Biochemist: The target is a DUF2267 domain-containing protein from Actinomycetes, and the sequence shown may be only one domain of it.
Target sequence: MDEREFYRTAAQRAGLSREEAADLSWATLQVLAARMSDGEARDLARALPDGLAEPVRAGRTRRQKRYGLIEVEQQVSERIGLTQQEVHEGIRAVLTTLRDIVPDQVFTEAMGQLPGEFRTLVEETA
Starting binder sequence: SREKAIERLEFLDKMLGLASGWFIEDIKKGDVEDAEESLENLKSSRESLVSYAEEVIERLKAEQ

Predicted structure:
Amino acid sequence: MDEREFYRTAAQRAGLSREEAADLSWATLQVLAARMSDGEARDLARALPDGLAEPVRAGRTRRQKRYGLIEVEQQVSERIGLTQQEVHEGIRAVLTTLRDIVPDQVFTEAMGQLPGEFRTLVEETA
Amino acid sequence: SREKAIERLEFLDKMLGLASGWFIEDIKKGDVEDAEESLENLKSSRESLVSYAEEVIERLKAEQ
């Protein structure tokens, strides 16, 4: 799956535009990367399309704060101009799409670094 | 802040370039359905960038 198909898939799952899905994808990947070890972030970036490795790298910056799901949703909502509900569904769509393309161990390790509410969000789609 | 506005502008500029590039690829392939989708995304990206740029200018004027 390339960057174009990633955004297209996430957009379809969230009921959003491809541009909105790209915004959400970048925000979500930055949050994930901010909580990973260097090794985990490298493994994630290698499993992603080239264009999606950049937000992983950007999330490694010291200027990123560690936030819970509600705080991430609020920040993304303000950035993109979507409702918190739309952002909530969008983050779920991005994480679900990420689960589809990365090795299971890479995804499990990434989710283990996040507050449990992120894992619960992905499990709600079951 | 001004740093956040620049980051947003740079992101919107990137999205515009991606939409344009995908449109060109779709034309090369002769894929009309994908090209129509890419064109719609290109229009949306253009509108988003310009609209946000106008907002940034209004914010700068308000600082004077």
């Amino acid at each position: 799956m390339d960057e174009r198909e990633f955004y297209r898939t996430a957009a379809q799952r969230a009921g959003l535009s491809r541009e909105e899905a790209a915004d959400l994808s970048w925000a979500t990947l930055q949050v994930l990367a901010a909580r990973m070890s260097d090794g985990e972030a490298r493994d994630l970036a290698r499993a992603l399309p080239d264009g999606l490795a950049e937000p992983v790298r950007a999330g490694r910056t010291r200027r990123q704060k560690r936030y819970g799901l509600i705080e991430v949703e609020q920040q993304v909502s303000e950035r993109i101009g979507l409702t918190q509900q739309e952002v909530h569904e969008g983050i779920r769509a991005v994480l679900t799409t990420l689960r589809d393309i990365v090795p299971d161990q890479v995804f499990t390790e990434a989710m283990g670094q996040l507050p449990g509410e992120f894992r619960t969000l992905v499990e709600e789609t079951a | 802040s001004r740093e956040k506005a620049i980051e947003r502008l740079e992101f919107l500029d990137k999205m515009l370039g991606l939409a344009s590039g995908w449109f060109i690829e779709d034309i090369k392939k002769g894929d009309v359905e994908d090209a129509e989708e890419s064109l719609e995304n290109l229009k949306s990206s253009r509108e988003s960038l310009v609209s946000y740029a106008e907002e940034v200018i209004e914010r700068l004027k308000a600082e004077q």
The structures and the changes in binding discussed here all come from a computational model; none has been measured. The first mutant is Lys14Phe/Ser44Ala. What do those two residues do beforehand?

Structural biologist: Lys14, on the binder's first helix, lies against the target's Trp26. Ser44, on the second helix, hydrogen-bonds to the target's Glu19. The double mutant is predicted to bind worse than the starting design, which stays the current lead. The model finds no pose it trusts, so there are no new contacts to read. Ala44 cannot make a side-chain hydrogen bond, which may be part of the cost, but the pair doesn't separate the two substitutions.

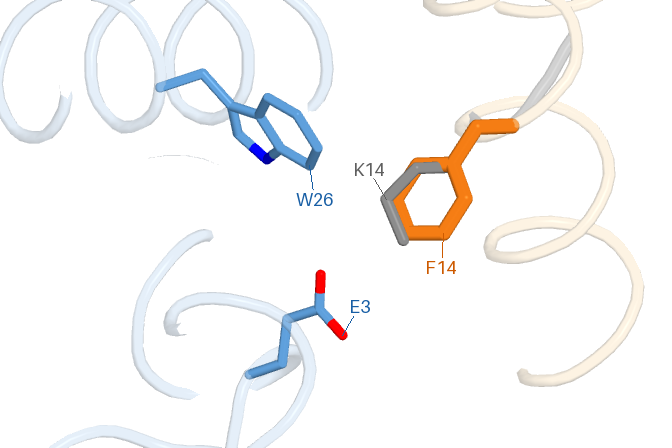
Close-up of Lys14Phe laid onto the earlier design's pose, with the old side chain gray, the new one orange and the target's Glu3 and Trp26 blue. Throughout, dashed lines are the polar contacts of just the one model drawn; the text counts only contacts that most of the models share.

Biochemist: Next, Lys14Phe comes with Ile6Val, also on the first helix. Does Ile6 touch the target?

Structural biologist: Not steadily, whereas Lys14 still covers the target's Trp26 in the current lead. This mutant, too, is predicted to bind worse, and the lead is unchanged. Its modelled pose is too uncertain to interpret. Ile6Val is a small trim away from any steady contact, and an aromatic ring beside a tryptophan is reasonable chemistry, so the contacts don't explain the result.

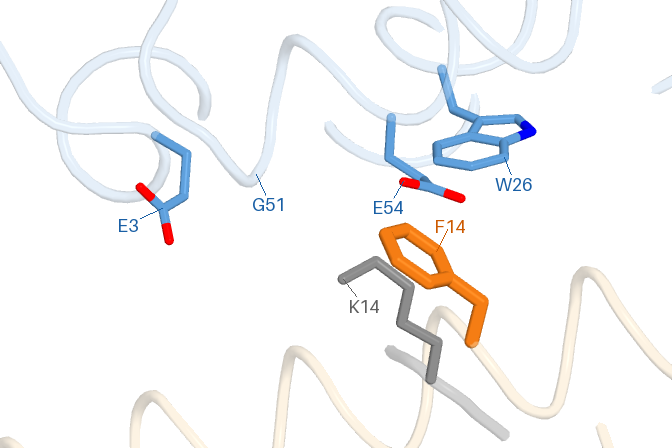
Close-up of Lys14Phe with the target's Glu3, Trp26, Gly51 and Glu54.

Biochemist: Now a single substitution on the second helix, Glu37Ser. What is Glu37 doing?

Structural biologist: It forms a salt bridge with the target's Arg8. The serine mutant is predicted to bind worse, so Glu37 stays. No dependable pose emerges, but with only one change the effect belongs to this position. Serine is short and uncharged, so the likely reason is that the target's arginine loses its ionic partner.

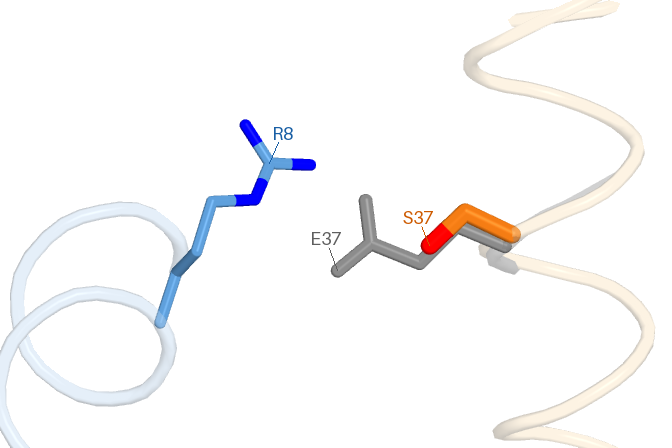
Close-up of Glu37Ser laid onto the earlier design's pose, with the target's Arg8.

Biochemist: Lys14Arg/Asp34Tyr keeps a positive charge at 14 and puts an aromatic at 34. What does Asp34 contribute?

Structural biologist: Asp34, on the second helix, makes another salt bridge to the target's Arg8, while Lys14 sits on Trp26. The mutant is predicted to bind worse and is dropped. Once more the model can't place it with confidence. Tyrosine can't replace aspartate's negative charge, so the lost salt bridge is a plausible cost, though Lys14Arg may contribute as well.

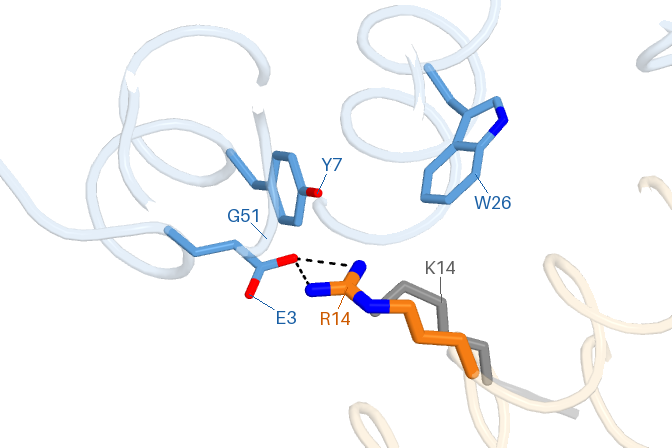
Close-up of Lys14Arg with the target's Glu3, Tyr7, Trp26 and Gly51.

Biochemist: What about Lys14Phe/Asp34Trp, with aromatics at both positions?

Structural biologist: The old contacts are the same two: Lys14 against the target's Trp26, and Asp34 paired with its Arg8. Here as well the prediction is worse binding, and both original residues remain. The interface can't be read from an unreliable pose. Like tyrosine, tryptophan gives up the charge at 34, which may matter, but the experiment doesn't isolate either substitution.

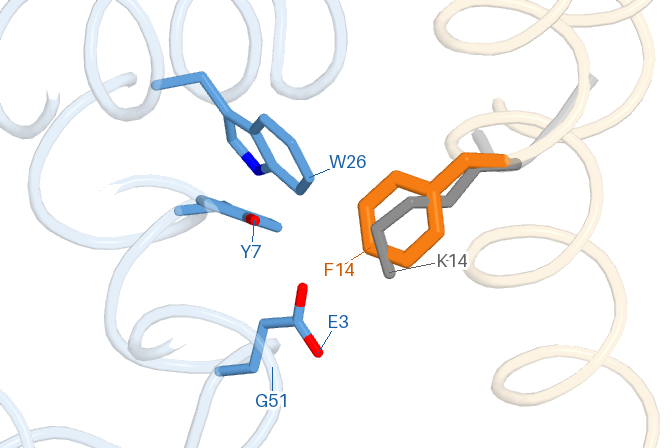
Close-up of Lys14Phe laid onto the earlier design's pose, with the target's Glu3, Tyr7, Trp26 and Gly51.

Biochemist: Arg8Glu/Ser45Met reverses a charge on the first helix and enlarges a side chain on the second. What surrounds them?

Structural biologist: The binder's Arg8 has a salt bridge with the target's Asp23, but also sits near the like-charged Arg79. Ser45 only grazes the target's Glu19. The mutant is predicted to bind worse, leaving the lead as it was. Its contacts can't be assigned reliably. Glu8 would probably repel Asp23 instead of pairing with it, although Ser45Met could also play a part.

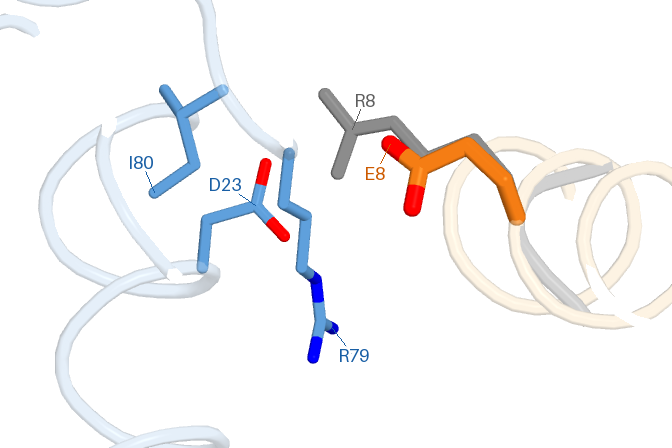
Close-up of Arg8Glu laid onto the earlier design's pose, with the target's Asp23, Arg79 and Ile80.

Biochemist: Arg8Lys/Leu18Phe is gentler at position 8, since the charge is kept. Where is Leu18?

Structural biologist: Further along the first helix, making slight contact with the target's Glu3. Arg8 still pairs with Asp23. The mutant is predicted to bind worse, and neither change is kept. No trustworthy pose is available. Lysine could in principle still pair with Asp23, so charge alone doesn't account for the loss, and the contacts don't say which substitution is responsible.

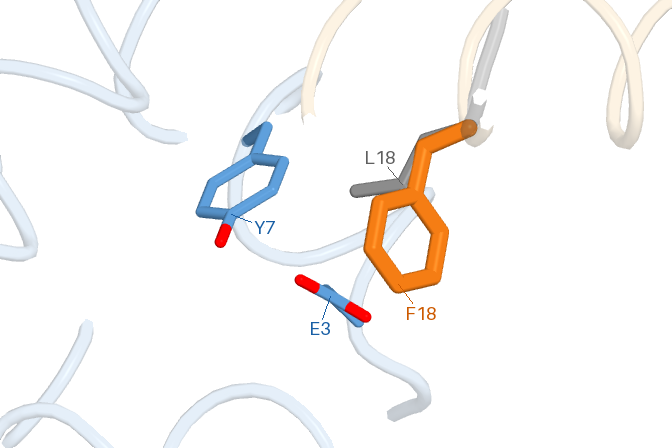
Close-up of Leu18Phe laid onto the earlier design's pose, with the target's Glu3 and Tyr7.

Biochemist: Leu12Thr/Asp26Glu also falls on the first helix. What do those residues touch?

Structural biologist: Leu12 has only a marginal contact with the target's Glu19, while Asp26 forms a salt bridge with its Arg4. The pair is predicted to bind worse, so Leu12 and Asp26 stay. The mutant's pose is unresolved. Glutamate keeps the negative charge but is longer, which might disturb the pairing with Arg4; the change at 12 can't be ruled out either.

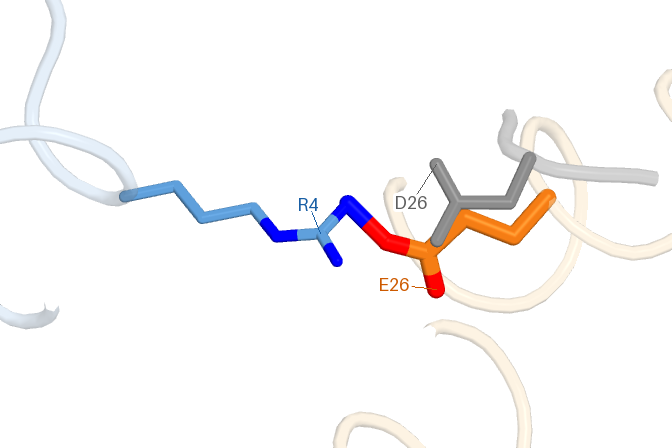
Close-up of Asp26Glu with the target's Arg4.

Biochemist: Next is Lys14Phe/Leu18Lys, still measured against the starting design. What is there before the change?

Structural biologist: Lys14 rests on the target's Trp26, and Leu18 lightly meets its Glu3. This double mutant is predicted to bind better, and becomes the current lead with both substitutions. Phe14 keeps the contact with Trp26, and Lys18 packs against Glu3 and forms a salt bridge with it. The binder's Trp22 gains contact with Glu3 but loses it with Arg18, and Phe11 leaves Ala22. The new opposite-charge pair is a likely benefit, but Lys14Phe and Leu18Lys aren't tested separately here.

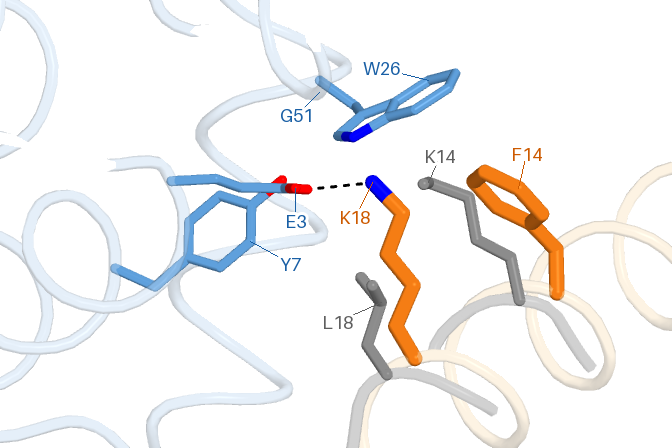
Close-up of Leu18Lys and Lys14Phe with the target's Glu3, Tyr7, Trp26 and Gly51.

Biochemist: On that background comes Ala19Lys/Asp34Ser. Is Asp34 still paired with the target's Arg8?

Structural biologist: No, in this lead it scarcely reaches Arg8, and Ala19, on the first helix, has no steady contact. The mutant is predicted to bind better, so both substitutions are carried forward. Lys19 forms salt bridges with the target's Glu19 and Asp23, and also hydrogen-bonds to the backbone of Glu19. Ser34 touches nothing steadily. Elsewhere, the binder's Lys4 now pairs with Glu78, while its Arg8 leaves Asp23 and hydrogen-bonds to the backbone of Glu78. A positive charge beside two acids probably helps, but the pair leaves the credit shared.

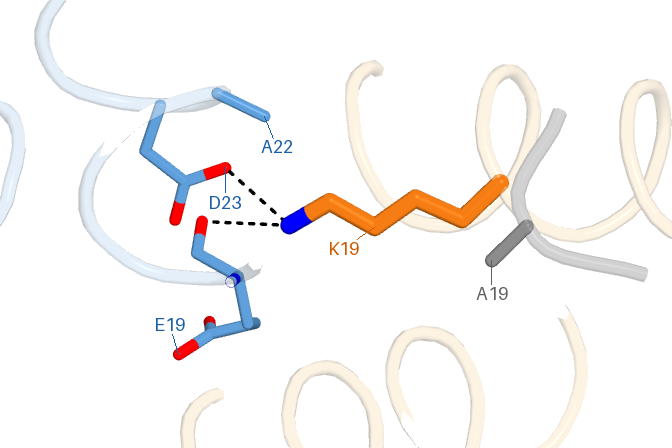
Close-up of Ala19Lys with the target's Glu19, Ala22 and Asp23.

Biochemist: Phe11Tyr/Leu12Glu adds a hydroxyl at 11 and a charge at 12. How buried is Phe11?

Structural biologist: It packs against five target residues: Asp23, Trp26, Ala27, Arg79 and Ile80. Its neighbour Leu12 just meets Asp23. The double mutant is predicted to bind far worse, and the lead keeps both residues. The model offers no pose worth reading. Glu12 would bring negative charge towards Asp23, a plausible source of repulsion, but the tyrosine's share is unknown.

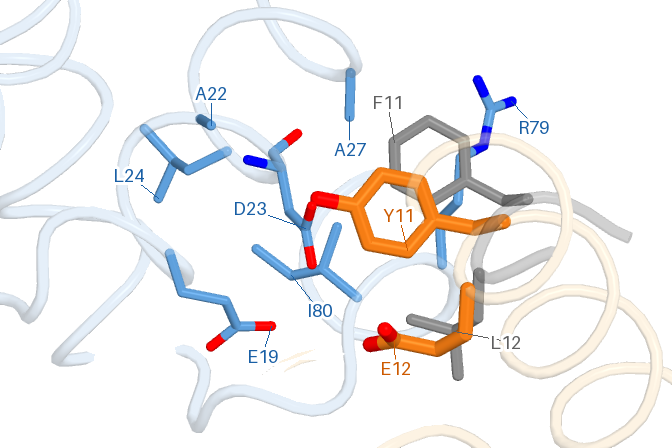
Close-up of Phe11Tyr and Leu12Glu laid onto the earlier design's pose, with the target's Glu19, Ala22, Asp23, Leu24, Ala27, Arg79 and Ile80.

Biochemist: Arg8His/Asn41Lys changes one residue on each helix. What are their contacts in the current lead?

Structural biologist: Arg8 hydrogen-bonds to the backbone of the target's Glu78 and packs on Arg79. Asn41, on the second helix, makes only faint contact with the target's Arg18 and Glu19. The mutant is predicted to bind far worse and is set aside. Its pose is not reliable. Histidine is smaller than arginine and mostly uncharged, so it may not replace Arg8's contacts, but Asn41Lys could be costly too.

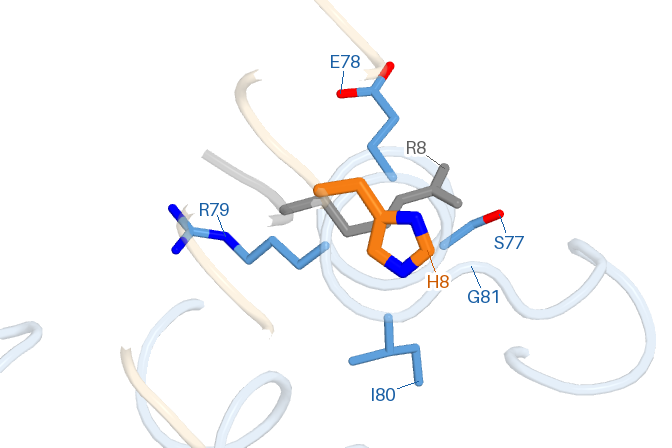
Close-up of Arg8His with the target's Ser77, Glu78, Arg79, Ile80 and Gly81.

Biochemist: Asn41Ile is a single substitution at that second-helix position. What happens when the polar amide becomes a branched hydrocarbon?

Structural biologist: Asn41 starts with the same faint touch on the target's Arg18 and Glu19. The isoleucine mutant is predicted to bind far better and becomes the current lead. Ile41 packs firmly against both residues. The binder's Ser48 gains a hydrogen bond to Glu19, while Ser38 loses one to Arg4 and Ser45 loses one to Glu19. The likely reason is that isoleucine covers the hydrocarbon parts of those two long side chains better than asparagine does.

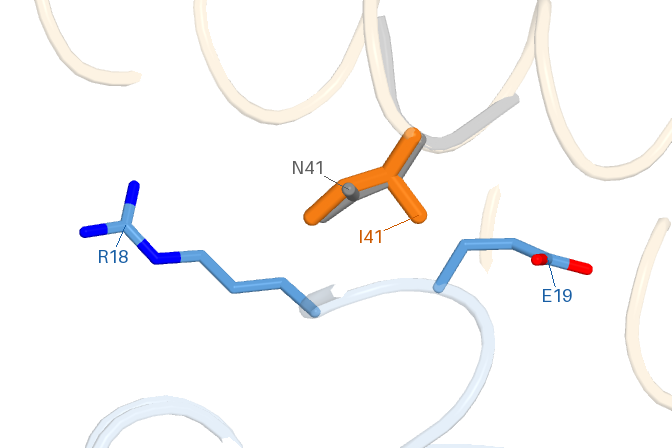
Close-up of Asn41Ile with the target's Arg18 and Glu19.

Biochemist: Met15Glu is another single substitution, this time on the first helix. What does Met15 cover?

Structural biologist: The target's Ala22, Asp23 and Trp26. With glutamate there, the mutant is predicted to bind far worse, so Met15 stays. Glu15 still packs on Asp23, but the two negative charges are now close together, and contact with Ala22 and Trp26 is gone. The binder's Lys18 loses its salt bridge with the target's Glu54 though it gains a hydrogen bond to Tyr7, Lys19 loses its salt bridge with Glu19, and Trp22 leaves Ala22. Repulsion from Asp23 is the simplest explanation.

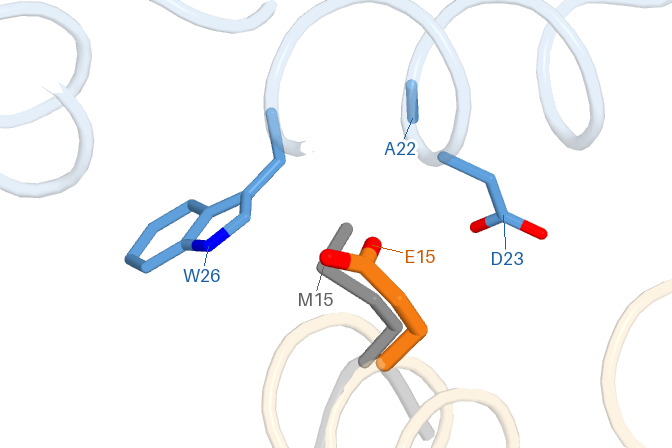
Close-up of Met15Glu with the target's Ala22, Asp23 and Trp26.

Biochemist: Then Ser48Arg/Glu54Asp, both on the second helix. Do they face the target?

Structural biologist: Ser48 does, through a hydrogen bond to the target's Glu19. The binder's Glu54 has no steady contact. The mutant is predicted to bind about as well as the lead, which is retained. Arg48 forms salt bridges with Glu19 and Asp23 and hydrogen-bonds to the backbone of Ile80; Asp54 remains free of the target. The binder's Ser45 also regains a hydrogen bond to Glu19. Those extra contacts might suggest a gain, and the structure doesn't explain why none is predicted.

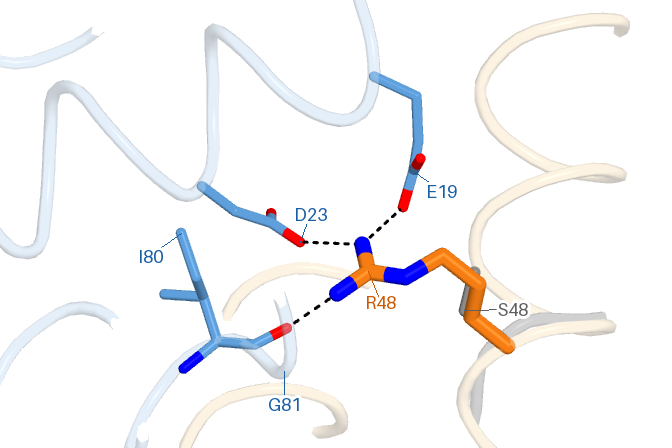
Close-up of Ser48Arg with the target's Glu19, Asp23, Ile80 and Gly81.

Biochemist: Phe11Trp/Met15Gln puts a larger aromatic at 11 and a neutral polar residue at 15. What is at stake?

Structural biologist: Phe11 packs on the target's Asp23, Trp26, Arg79 and Ile80, and Met15 on Ala22, Asp23 and Trp26. The pair is predicted to bind far worse, and the lead is unchanged. No believable pose comes out. Glutamine is more polar than methionine and probably suits this packed spot less well, but the bulk of Trp11 may be just as important.

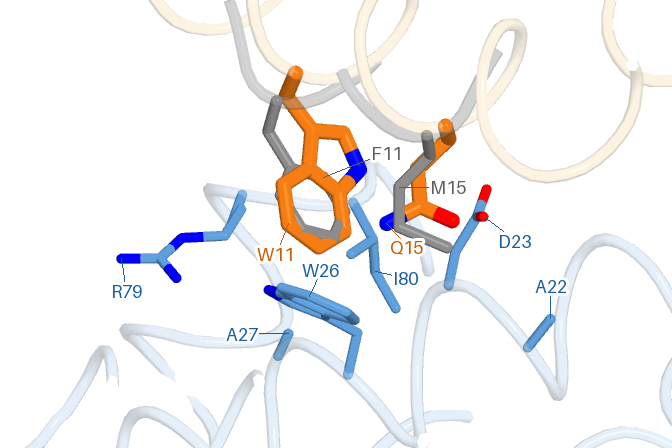
Close-up of Phe11Trp and Met15Gln with the target's Ala22, Asp23, Trp26, Ala27, Arg79 and Ile80.

Biochemist: Arg46Lys, on the second helix, keeps the charge. Does Arg46 meet the target at all?

Structural biologist: It has no steady contact. The mutant is predicted to bind about equally well, so the lead keeps Arg46. Lys46 makes no steady contact either. A like-for-like charge away from the interface gives little reason to expect a change.

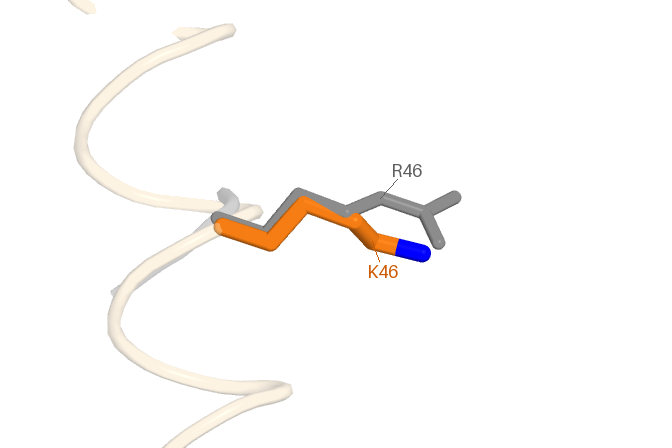
Close-up of Arg46Lys, with no target residue close enough to be drawn.

Biochemist: And Glu7Gln/Leu16Ala, on the first helix?

Structural biologist: Neither Glu7 nor Leu16 steadily contacts the target. Predicted binding is essentially unchanged, and the lead stands. Gln7 and Ala16 remain out of contact. There are small shifts elsewhere: the binder's Ser45 packs on the target's Glu19, Ser48 loses its hydrogen bond to that residue, and Trp22 leaves Ala22. The likely reason for the flat result is that both substitutions lie outside the interface.

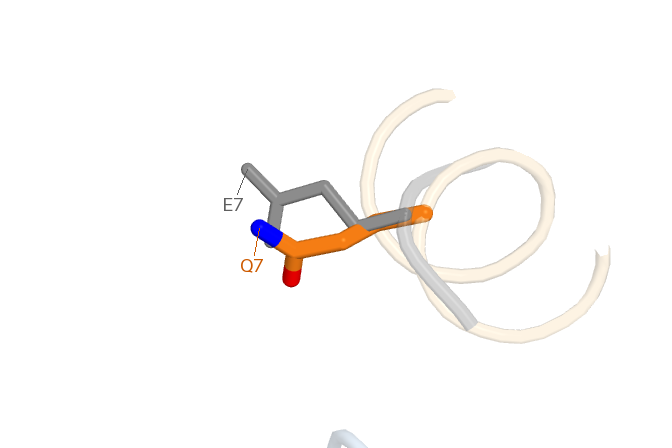
Close-up of Glu7Gln, with no target residue close enough to be drawn.

Biochemist: Phe11Tyr/Phe14Leu alters two first-helix aromatics. What do they hold?

Structural biologist: Phe11 packs on the target's Asp23, Trp26, Arg79 and Ile80, and Phe14 on Trp26. The mutant is predicted to bind worse, so both phenylalanines stay. Tyr11 keeps all its predecessor's contacts, adds Ala27, and hydrogen-bonds to the backbone of Asp23 and Ala27. Leu14 still packs on Trp26, but the binder's Lys19 loses its salt bridge with Glu19. Leucine has no aromatic ring to set against the tryptophan, which may matter, though the two substitutions aren't separated.

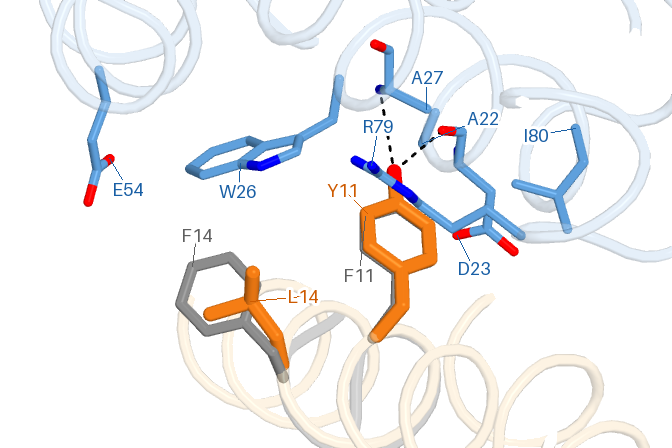
Close-up of Phe11Tyr and Phe14Leu with the target's Ala22, Asp23, Trp26, Ala27, Glu54, Arg79 and Ile80.

Biochemist: So which design finishes on top?

Structural biologist: The Asn41Ile mutant, which carries Lys14Phe, Leu18Lys, Ala19Lys, Asp34Ser and Asn41Ile relative to the start. It is predicted to bind far better than the starting design.
Final binder sequence: SREKAIERLEFLDFMLGKKSGWFIEDIKKGDVESAEESLEILKSSRESLVSYAEEVIERLKAEQ

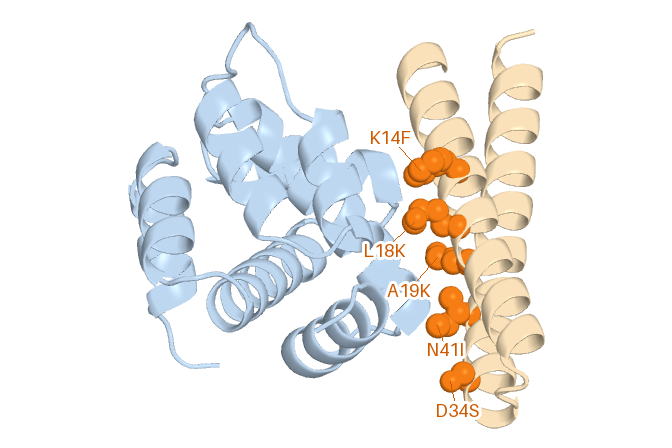
The whole final complex, with the target pale blue, the binder pale orange and the side chains that differ from the start shown as orange spheres.

Biochemist: What does this target want from a binder?

Structural biologist: The predictions favor a greasy, partly aromatic strip on the first helix, facing the target's Trp26. Phe11 and Met15 are its core. Every mutant that changes Phe11 is predicted to be worse, always with a partner substitution, and Met15Glu fails on its own, so charge at 15 is best avoided. Phe14 suits Trp26 in the final design, but it appears in a better mutant only alongside Leu18Lys; its value alone is unknown.

Around that strip, charge should complement the target. Lysines at 18 and 19 face the acids Glu3, Glu54, Glu19 and Asp23, though each arrived with another substitution. Arg8 is worth keeping, since its glutamate, lysine and histidine mutants are all predicted to be worse, again never alone. Asp26 pairs with the target's Arg4, and its one tested replacement also came in a pair.

On the second helix, Ile41 has the clearest support: a nonpolar side chain that packs on Arg18 and Glu19. Glu37 should stay acidic to pair with the target's arginines, as its single serine mutant suggests. Ser44 is best left able to hydrogen-bond to Glu19, with the doubt that its alanine mutant was also a double. Position 48 seems to accept serine or arginine, and residues that don't meet the target, such as Arg46, offer little to gain by conservative changes. Above all, the predictions advise against placing negative charge beside Asp23 or giving up the packing around Trp26.